Designing a minibinder for a YchJ-like middle NTF2-like domain-containing protein

The target, from Gammaproteobacteria: MLCFCKSGESFSNCCEALLSGKTQADTCEQLMRSRYSAFAVGNAAYLLTTSSTNLAKTLTEQELIETCDTFSFVHLDVLNHQQDTVEFIAHLLLGDQHHQIHERSHFIKQSGNWKYDTGQLSDTPIIKLSRNDACPCQSGKKFKKCHSV

The starting binder: RNPFRELIEYLASEEGREFRRELYRFVMANGLPGFSGATEDDFLDPENFQIIFGHVGLQFIFGMTPEQKEEFRRLLREALER

Predicted starting complex, target first:
């Protein structure tokens, strides 16, 4: 199956090995994509272990579980990346509400591993979807025939 | 069943009205992104609040400082103890 992070690669060849701990991210983009996939599958432990020490202190695993259970993560657009930053838009659903996270994320290395450290959020609209709106997952289906069911 | 949805429904009810007012003040005092032009009445309206609270939840994970997270936890804890 295709990876949740929308890289166009299979899950097994993209994020699965990172989520399982078999491999480590070589770039901050790879880490960011794996964290998106972790949100999509509800892997809160991976989100904590891939956060910087300072960030991890500000969150609990339970708070991350609640976010993963509350929102469906349905699409990811990576807009650009540099050596230690990634800019992306994640598309989320809460019922009929379309939420977006537009962030420029900053990453650091701790003990040789990439970690997510901070991000700058841009304003994004919250859209209440109608049955006949295009689904934010970009499958080409109407919302009613896709993520509303 | 989704515990977050039950939380939203409780906080959007009459029992949660004071929390919604307190949340509005918190959001405005901290300048959280995505709330430009929002009013106290938007937060107090149960239907609008359900949308608003979802967005605040995302700010908690992705945007709030450690101090803002602790203040939000305090507001929520106090609302649930009422």
């Amino acid at each position: 199956m295709l990876c949740f992070c929308k890289s166009g690669e299979s899950f097994s060849n993209c994020c699965e090995a990172l989520l399982s701990g078999k491999t480590q991210a070589d770039t901050c983009e790879q880490l960011m994509r794996s964290r998106y996939s972790a949100f999509a599958v509800g892997n809160a432990a991976y989100l904590l272990t891939t956060s910087s020490t300072n960030l991890a202190k500000t969150l609990t695993e339970q708070e991350l579980i609640e976010t993963c259970d509350t929102f469906s993560f349905v699409h990811l657009d990576v807009l650009n990346h540099q050596q230690d930053t990634v800019e992306f838009i994640a598309h989320l659903l809460l019922g009929d509400q379309h939420h977006q996270i537009h962030e420029r994320s900053h990453f650091i290395k701790q003990s040789g591993n990439w970690k997510y450290d901070t991000g700058q959020l841009s304003d994004t609209p919250i859209i209440k979807l109608s049955r006949n709106d295009a689904c934010p997952c970009q499958s080409g289906k109407k919302f009613k025939k896709c993520h509303s069911v | 069943r989704n515990p977050f949805r039950e939380l939203i429904e409780y906080l959007a009810s009459e029992e949660g009205r004071e929390f919604r007012r307190e949340l509005y003040r918190f959001v405005m005092a901290n300048g959280l992104p995505g709330f430009s032009g929002a009013t106290e009445d938007d937060f107090l309206d149960p239907e609008n609040f359900q949308i608003i609270f979802g967005h605040v939840g995302l700010q908690f994970i992705f945007g709030m400082t450690p101090e803002q997270k602790e203040e939000f936890r305090r507001l929520l804890r106090e609302a649930l103890e009422r």

The site combines a helical stretch of the target, including T58, E63 and T70, with strand residues such as L92, H99 and I101 and a loop around D123. The binder meets it mainly through helix 4, flanked by helix 5, the start of helix 1 and a loop around P33. All structures and binding effects here are computed, and none has been tested by experiment. Each candidate is compared with the working design, the best so far.

What does I51L do in the binder's helix 4, where isoleucine rests against target Q97 and I126? Predicted binding is improved. Leucine keeps these neighbors, and binder F4 gains contact with target L94. Leucine generally suits a helix better than beta-branched isoleucine, which may explain the gain. I51L is carried forward.

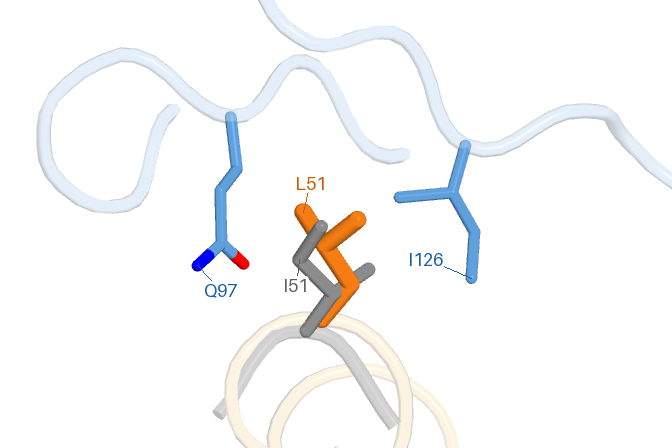
I51L beside target Q97 and I126, with the old side chain gray, the new one orange and target residues blue. Here and below, any dashes link polar atoms that lie close in one sampled model; a bond that most other predictions lack is treated as absent in the text.

How does P33R+P66N+K69F+R73P fare? Binder P33 lies against target L121, while P66, K69 and R73 in helix 5 all meet target T58, with R73 also forming a salt bridge to target E63. Predicted affinity decreases sharply, and no reliable bound arrangement emerges. Lost polar contacts and a helix-breaking proline are plausible causes, but no single change can be blamed.

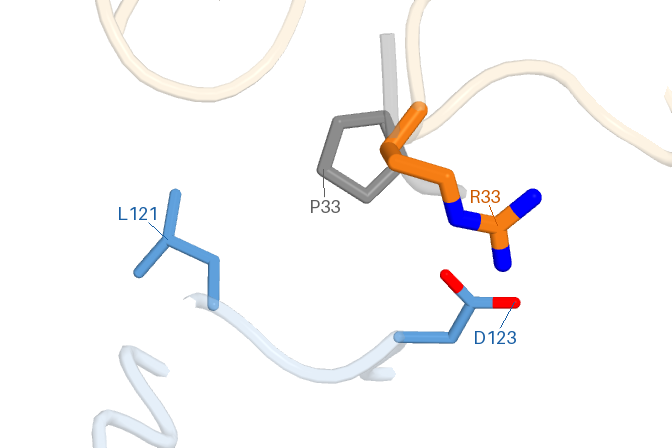
P33R near target L121 and D123, with the variant overlaid on the earlier design's placement.

What about K69D alone, replacing a lysine that hydrogen-bonds to target T58 and lies along T58 and L59? Predicted binding is greatly reduced, leaving the binder's placement uncertain. Aspartate is probably too short to reproduce those contacts, and it brings negative charge toward the region of target E63.

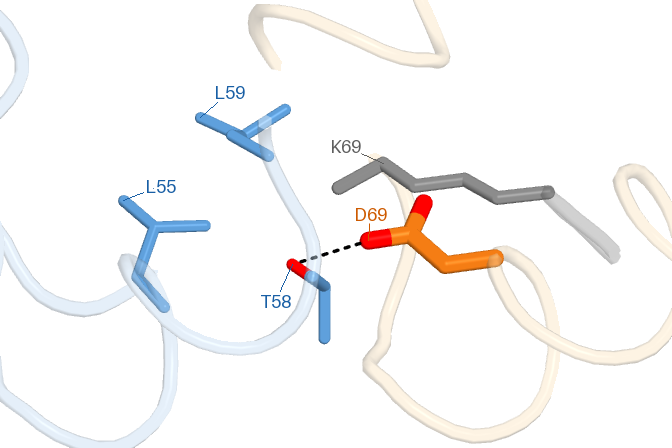
K69D with target L55, T58 and L59.

What follows from L58F, where the binder's leucine nestles among target F71, L92, H99 and I101? Predicted affinity falls steeply, and the complex cannot be modeled with confidence. Phenylalanine is also hydrophobic, so the likely problem is fitting a larger, rigid ring into this space.

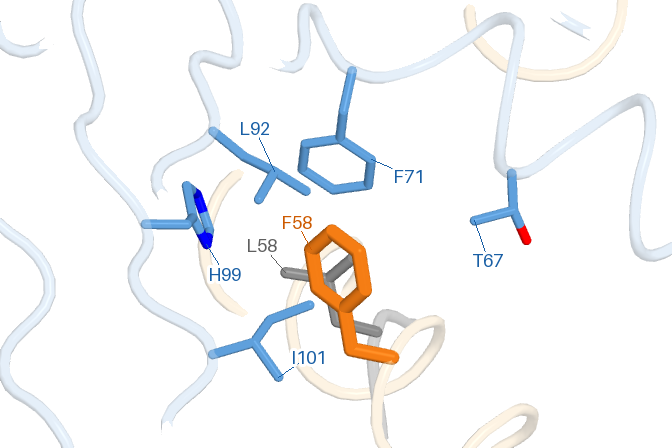
L58F amid target T67, F71, L92, H99 and I101.

And L58E, which puts glutamate among the same target residues? Predicted binding is again much reduced, with no dependable docking. Burying a charge in mostly nonpolar surroundings is usually costly. Together, the two results suggest that both shape and hydrophobicity matter here.

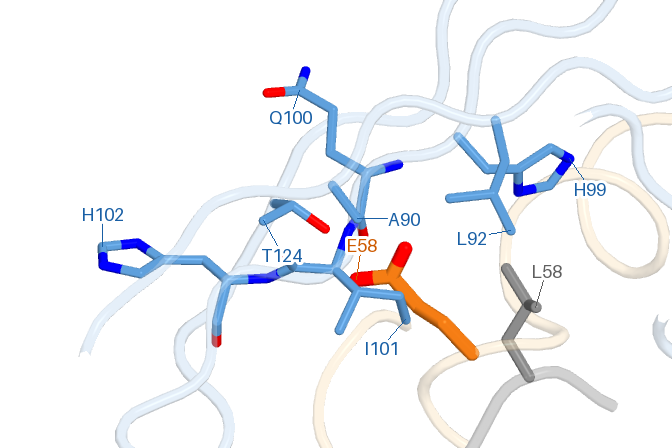
L58E near target L92, H99 and I101, superimposed on the earlier design's placement.

What is the effect of I61W, at a helix 4 position touching target F39, L64 and T67? There is a large decrease in predicted affinity, and the model finds no convincing fit. Tryptophan probably overfills the space that isoleucine occupies.

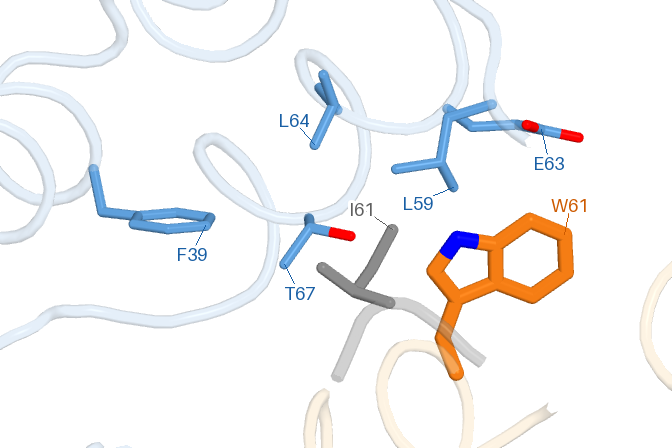
I61W near target F39, L64 and T67, overlaid on the earlier design's placement.

How does I61Y compare, with tyrosine facing that same patch? Predicted binding is greatly reduced here too, and the bound arrangement is unresolved. Two aromatic residues with the same result point to a need for a compact side chain.

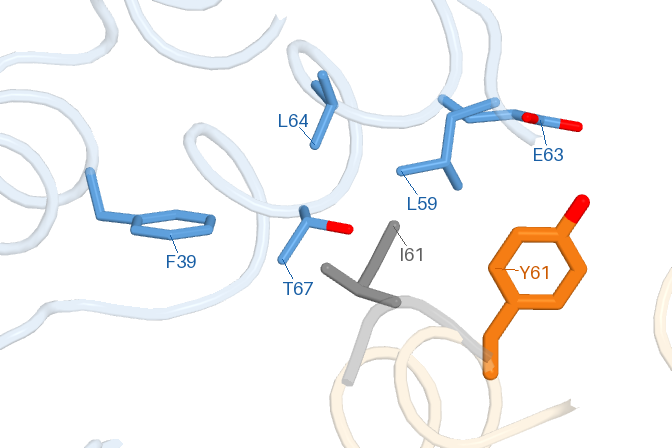
I61Y near target F39, L64 and T67, superimposed on the earlier design's placement.

What does G34S do in the binder's loop, where the glycine backbone hydrogen-bonds to target D123? Predicted affinity increases. Serine keeps that bond and adds one to the backbone of target T124. Binder F35 now reaches target I126, and binder H55 both touches and hydrogen-bonds to target H99. The added bond and a less flexible loop may seat this side of the binder better. G34S joins the working design.

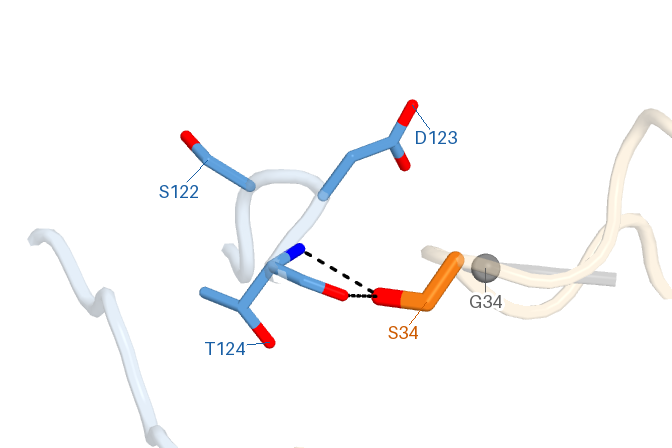
G34S beside target S122, D123 and T124.

What comes of N2T+R5Q+S36R+Q50K? Binder N2 hydrogen-bonds to the backbone of target D69, R5 grazes target L94 and G95, S36 has no lasting partner, and Q50 only brushes target Q97. Predicted binding is improved. T2 rests on target D69 and hydrogen-bonds to T70, Q5 settles against L94, and R36 forms a salt bridge with D123, while K50 stays marginal. Binder P3 and the F4 backbone also engage target E66. Better anchoring of the N-terminus may contribute, though the credit cannot be divided. All four changes are kept.

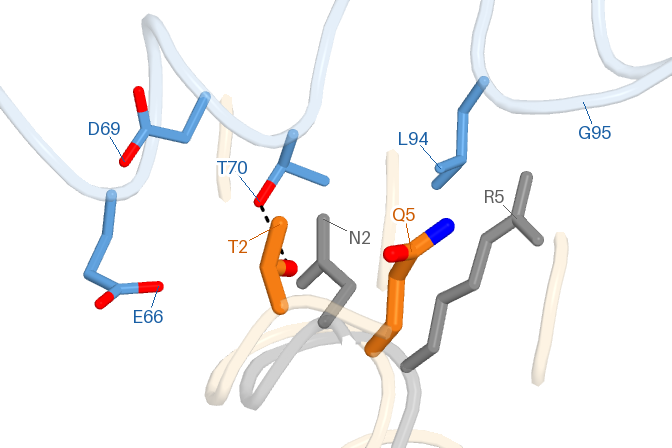
N2T and R5Q with target E66, D69, T70, L94 and G95.

How does P3A affect the start of helix 1, where proline leans on target E66? Predicted binding is essentially unchanged. Alanine has the backbone NH that proline lacks and makes a backbone hydrogen bond to E66, apparently an even trade. The working design retains P3.

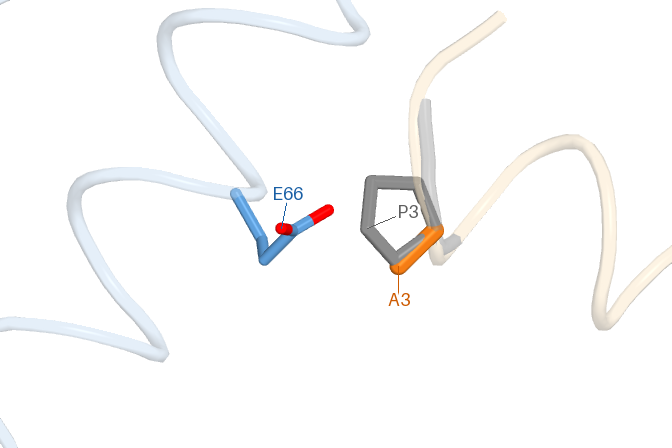
P3A next to target E66.

What happens with P3A+V27A+M28K+R36A? Besides the proline, this replaces binder V27 and M28, which make no persistent target contact, and R36, which pairs with target D123. Predicted affinity stays about level. A3 again bonds to target E66, binder T2 lies closer against target T70, and positions 27, 28 and 36 have no steady partners. The salt bridge thus seems dispensable, unless the other changes mask its loss. The set is not adopted.

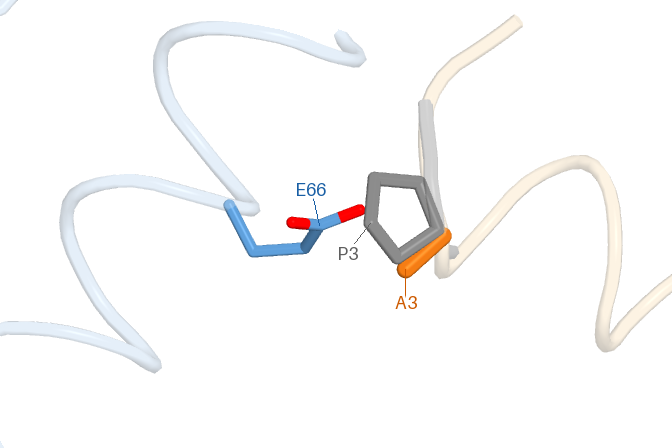
P3A, one of this candidate's changes, beside target E66.

What does G54S bring to helix 4, where glycine only skims target F71, L94 and H99? Predicted binding is about the same. Serine touches target F71 and hydrogen-bonds to Q97, but the cost of shedding water from its hydroxyl may cancel the benefit. G54 stays.

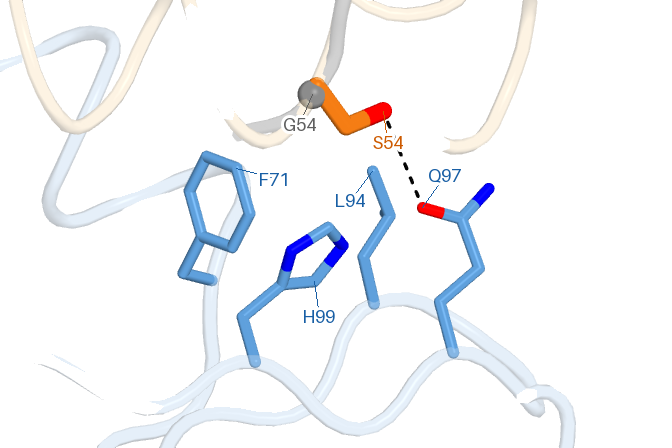
G54S among target F71, L94, Q97 and H99.

How does F60Y behave, given that the binder's ring lies on target L59 and E63? Predicted affinity hardly moves. Tyrosine keeps those contacts and hydrogen-bonds to E63, but binder R73 loses its salt bridge to E63 and binder K69 loses contact with L59. One interaction seems to displace others, and F60 remains.

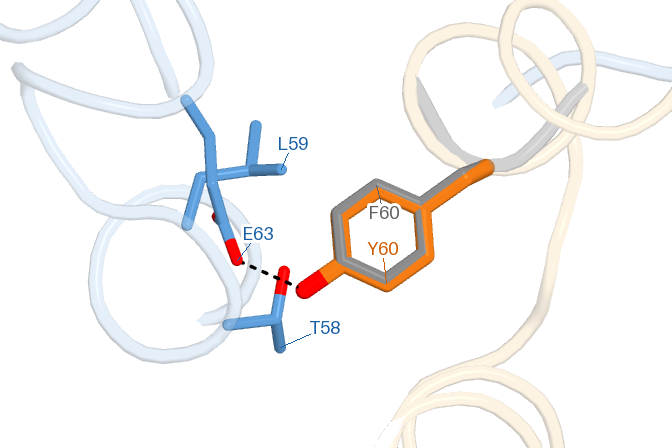
F60Y with target T58, L59 and E63.

What is the result of P66A, where the helix 5 proline touches target T58? Predicted binding is effectively unchanged. Alanine touches T58 as well, so this contact appears not to need the ring. The change is not kept.

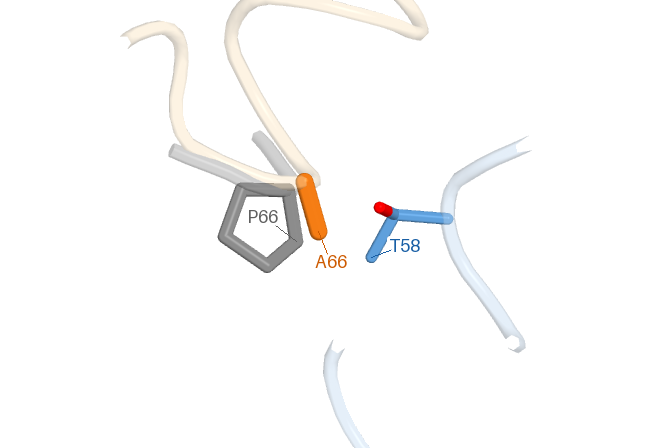
P66A beside target T58.

And P66N, which offers target T58 a polar side chain in place of proline? Predicted affinity again holds steady, with asparagine maintaining the contact, and P66 stays. The position looks permissive, which suggests that the large loss with P33R+P66N+K69F+R73P came from the other changes, although the working design has since changed.

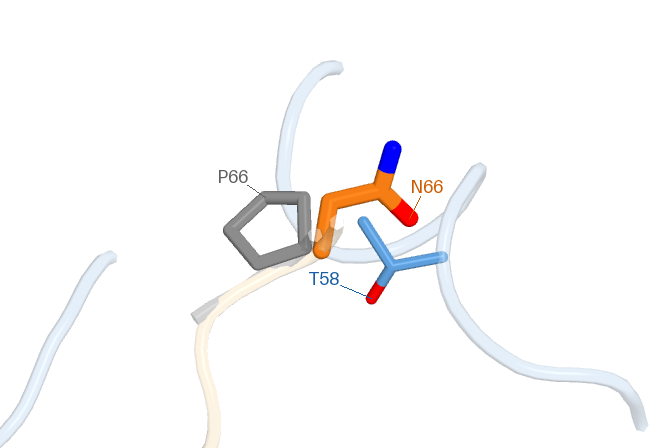
P66N beside target T58.

What does P3A+S34N+G54A+H55Q do? Binder P3 touches target E66, S34 bonds to D123 and T124, G54 is barely engaged, and H55 bonds to H99 and lies against H99 and I126. Predicted binding is about unchanged. A3 bonds to target E66, N34 preserves the loop's hydrogen bonds and rests on D123, A54 reaches F71, and Q55 keeps the H99 bond and I126 contact. However, packing on H99 lapses at position 55, binder F35 leaves target I126, and binder F62 loses a contact with target F73. Gains and losses may balance, and the set is dropped.

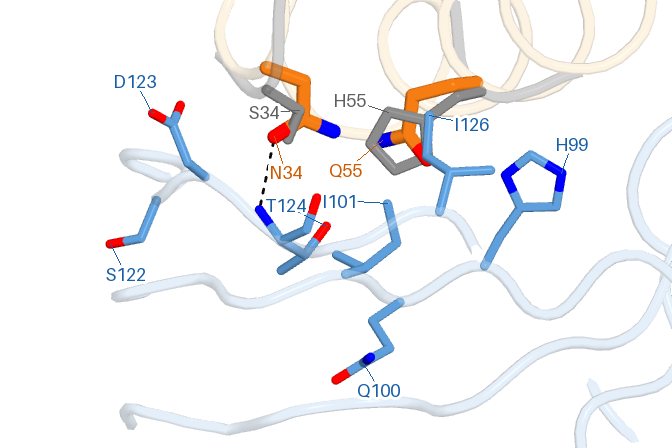
H55Q and S34N near target H99, I101, D123, T124 and I126.

How does F4L fare, replacing a binder residue that lies on target T70 and bonds through its backbone to E66? Predicted affinity is much the same. Leucine preserves both interactions, so an aromatic ring seems unnecessary. F4 is retained.

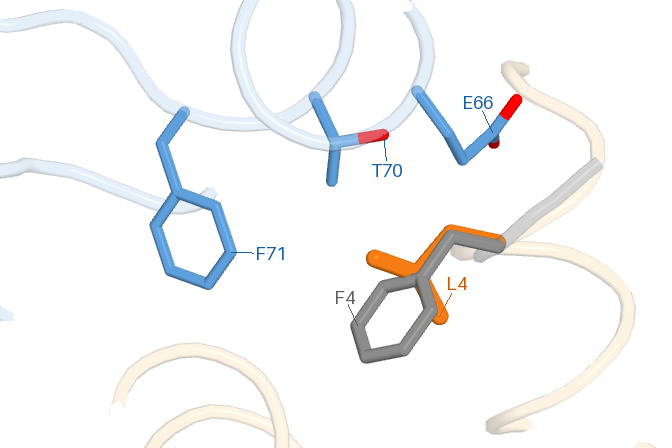
F4L with target E66, T70 and F71.

The best design carries N2T+R5Q+G34S+S36R+Q50K+I51L. Its predicted binding is greatly improved over the start, and its interface is modeled with confidence.

Its sequence: RTPFQELIEYLASEEGREFRRELYRFVMANGLPSFRGATEDDFLDPENFKLIFGHVGLQFIFGMTPEQKEEFRRLLREALER

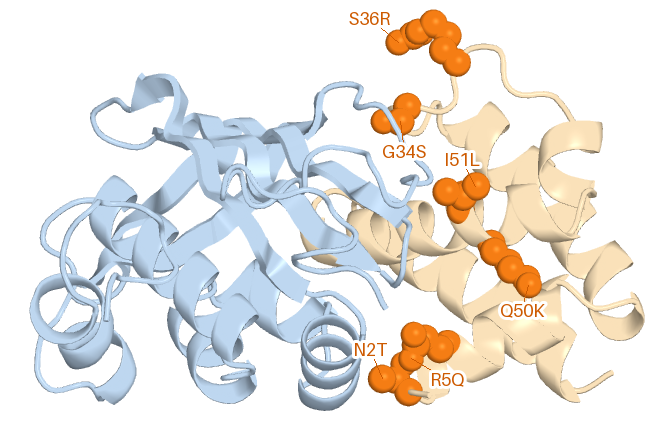
The final complex, with the target pale blue, the binder pale orange and side chains that differ from the start as orange spheres.

The predictions favor a hydrophobic center on the binder's helix 4, with L58 among target F71, L92, H99 and I101, and I61 against target F39, L64 and T67. Both appear to need moderately sized aliphatic side chains. Binder F62, never varied, extends this center to target F39, F73 and I101, and leucine is preferred to isoleucine at binder position 51.

Around the center, the models favor the long, positive K69 against target T58, a small hydrogen-bonding residue at binder position 34 facing target D123 and T124, and, as a group, T2, Q5, R36 and K50. Binder positions 3, 4, 54, 60 and 66 tolerate the substitutions tried, and an extra hydrogen bond does not by itself raise predicted affinity. The changes to avoid are aromatic rings at binder positions 58 and 61, negative charge at 58 or 69, and the combined replacement of P33 and the helix 5 contacts.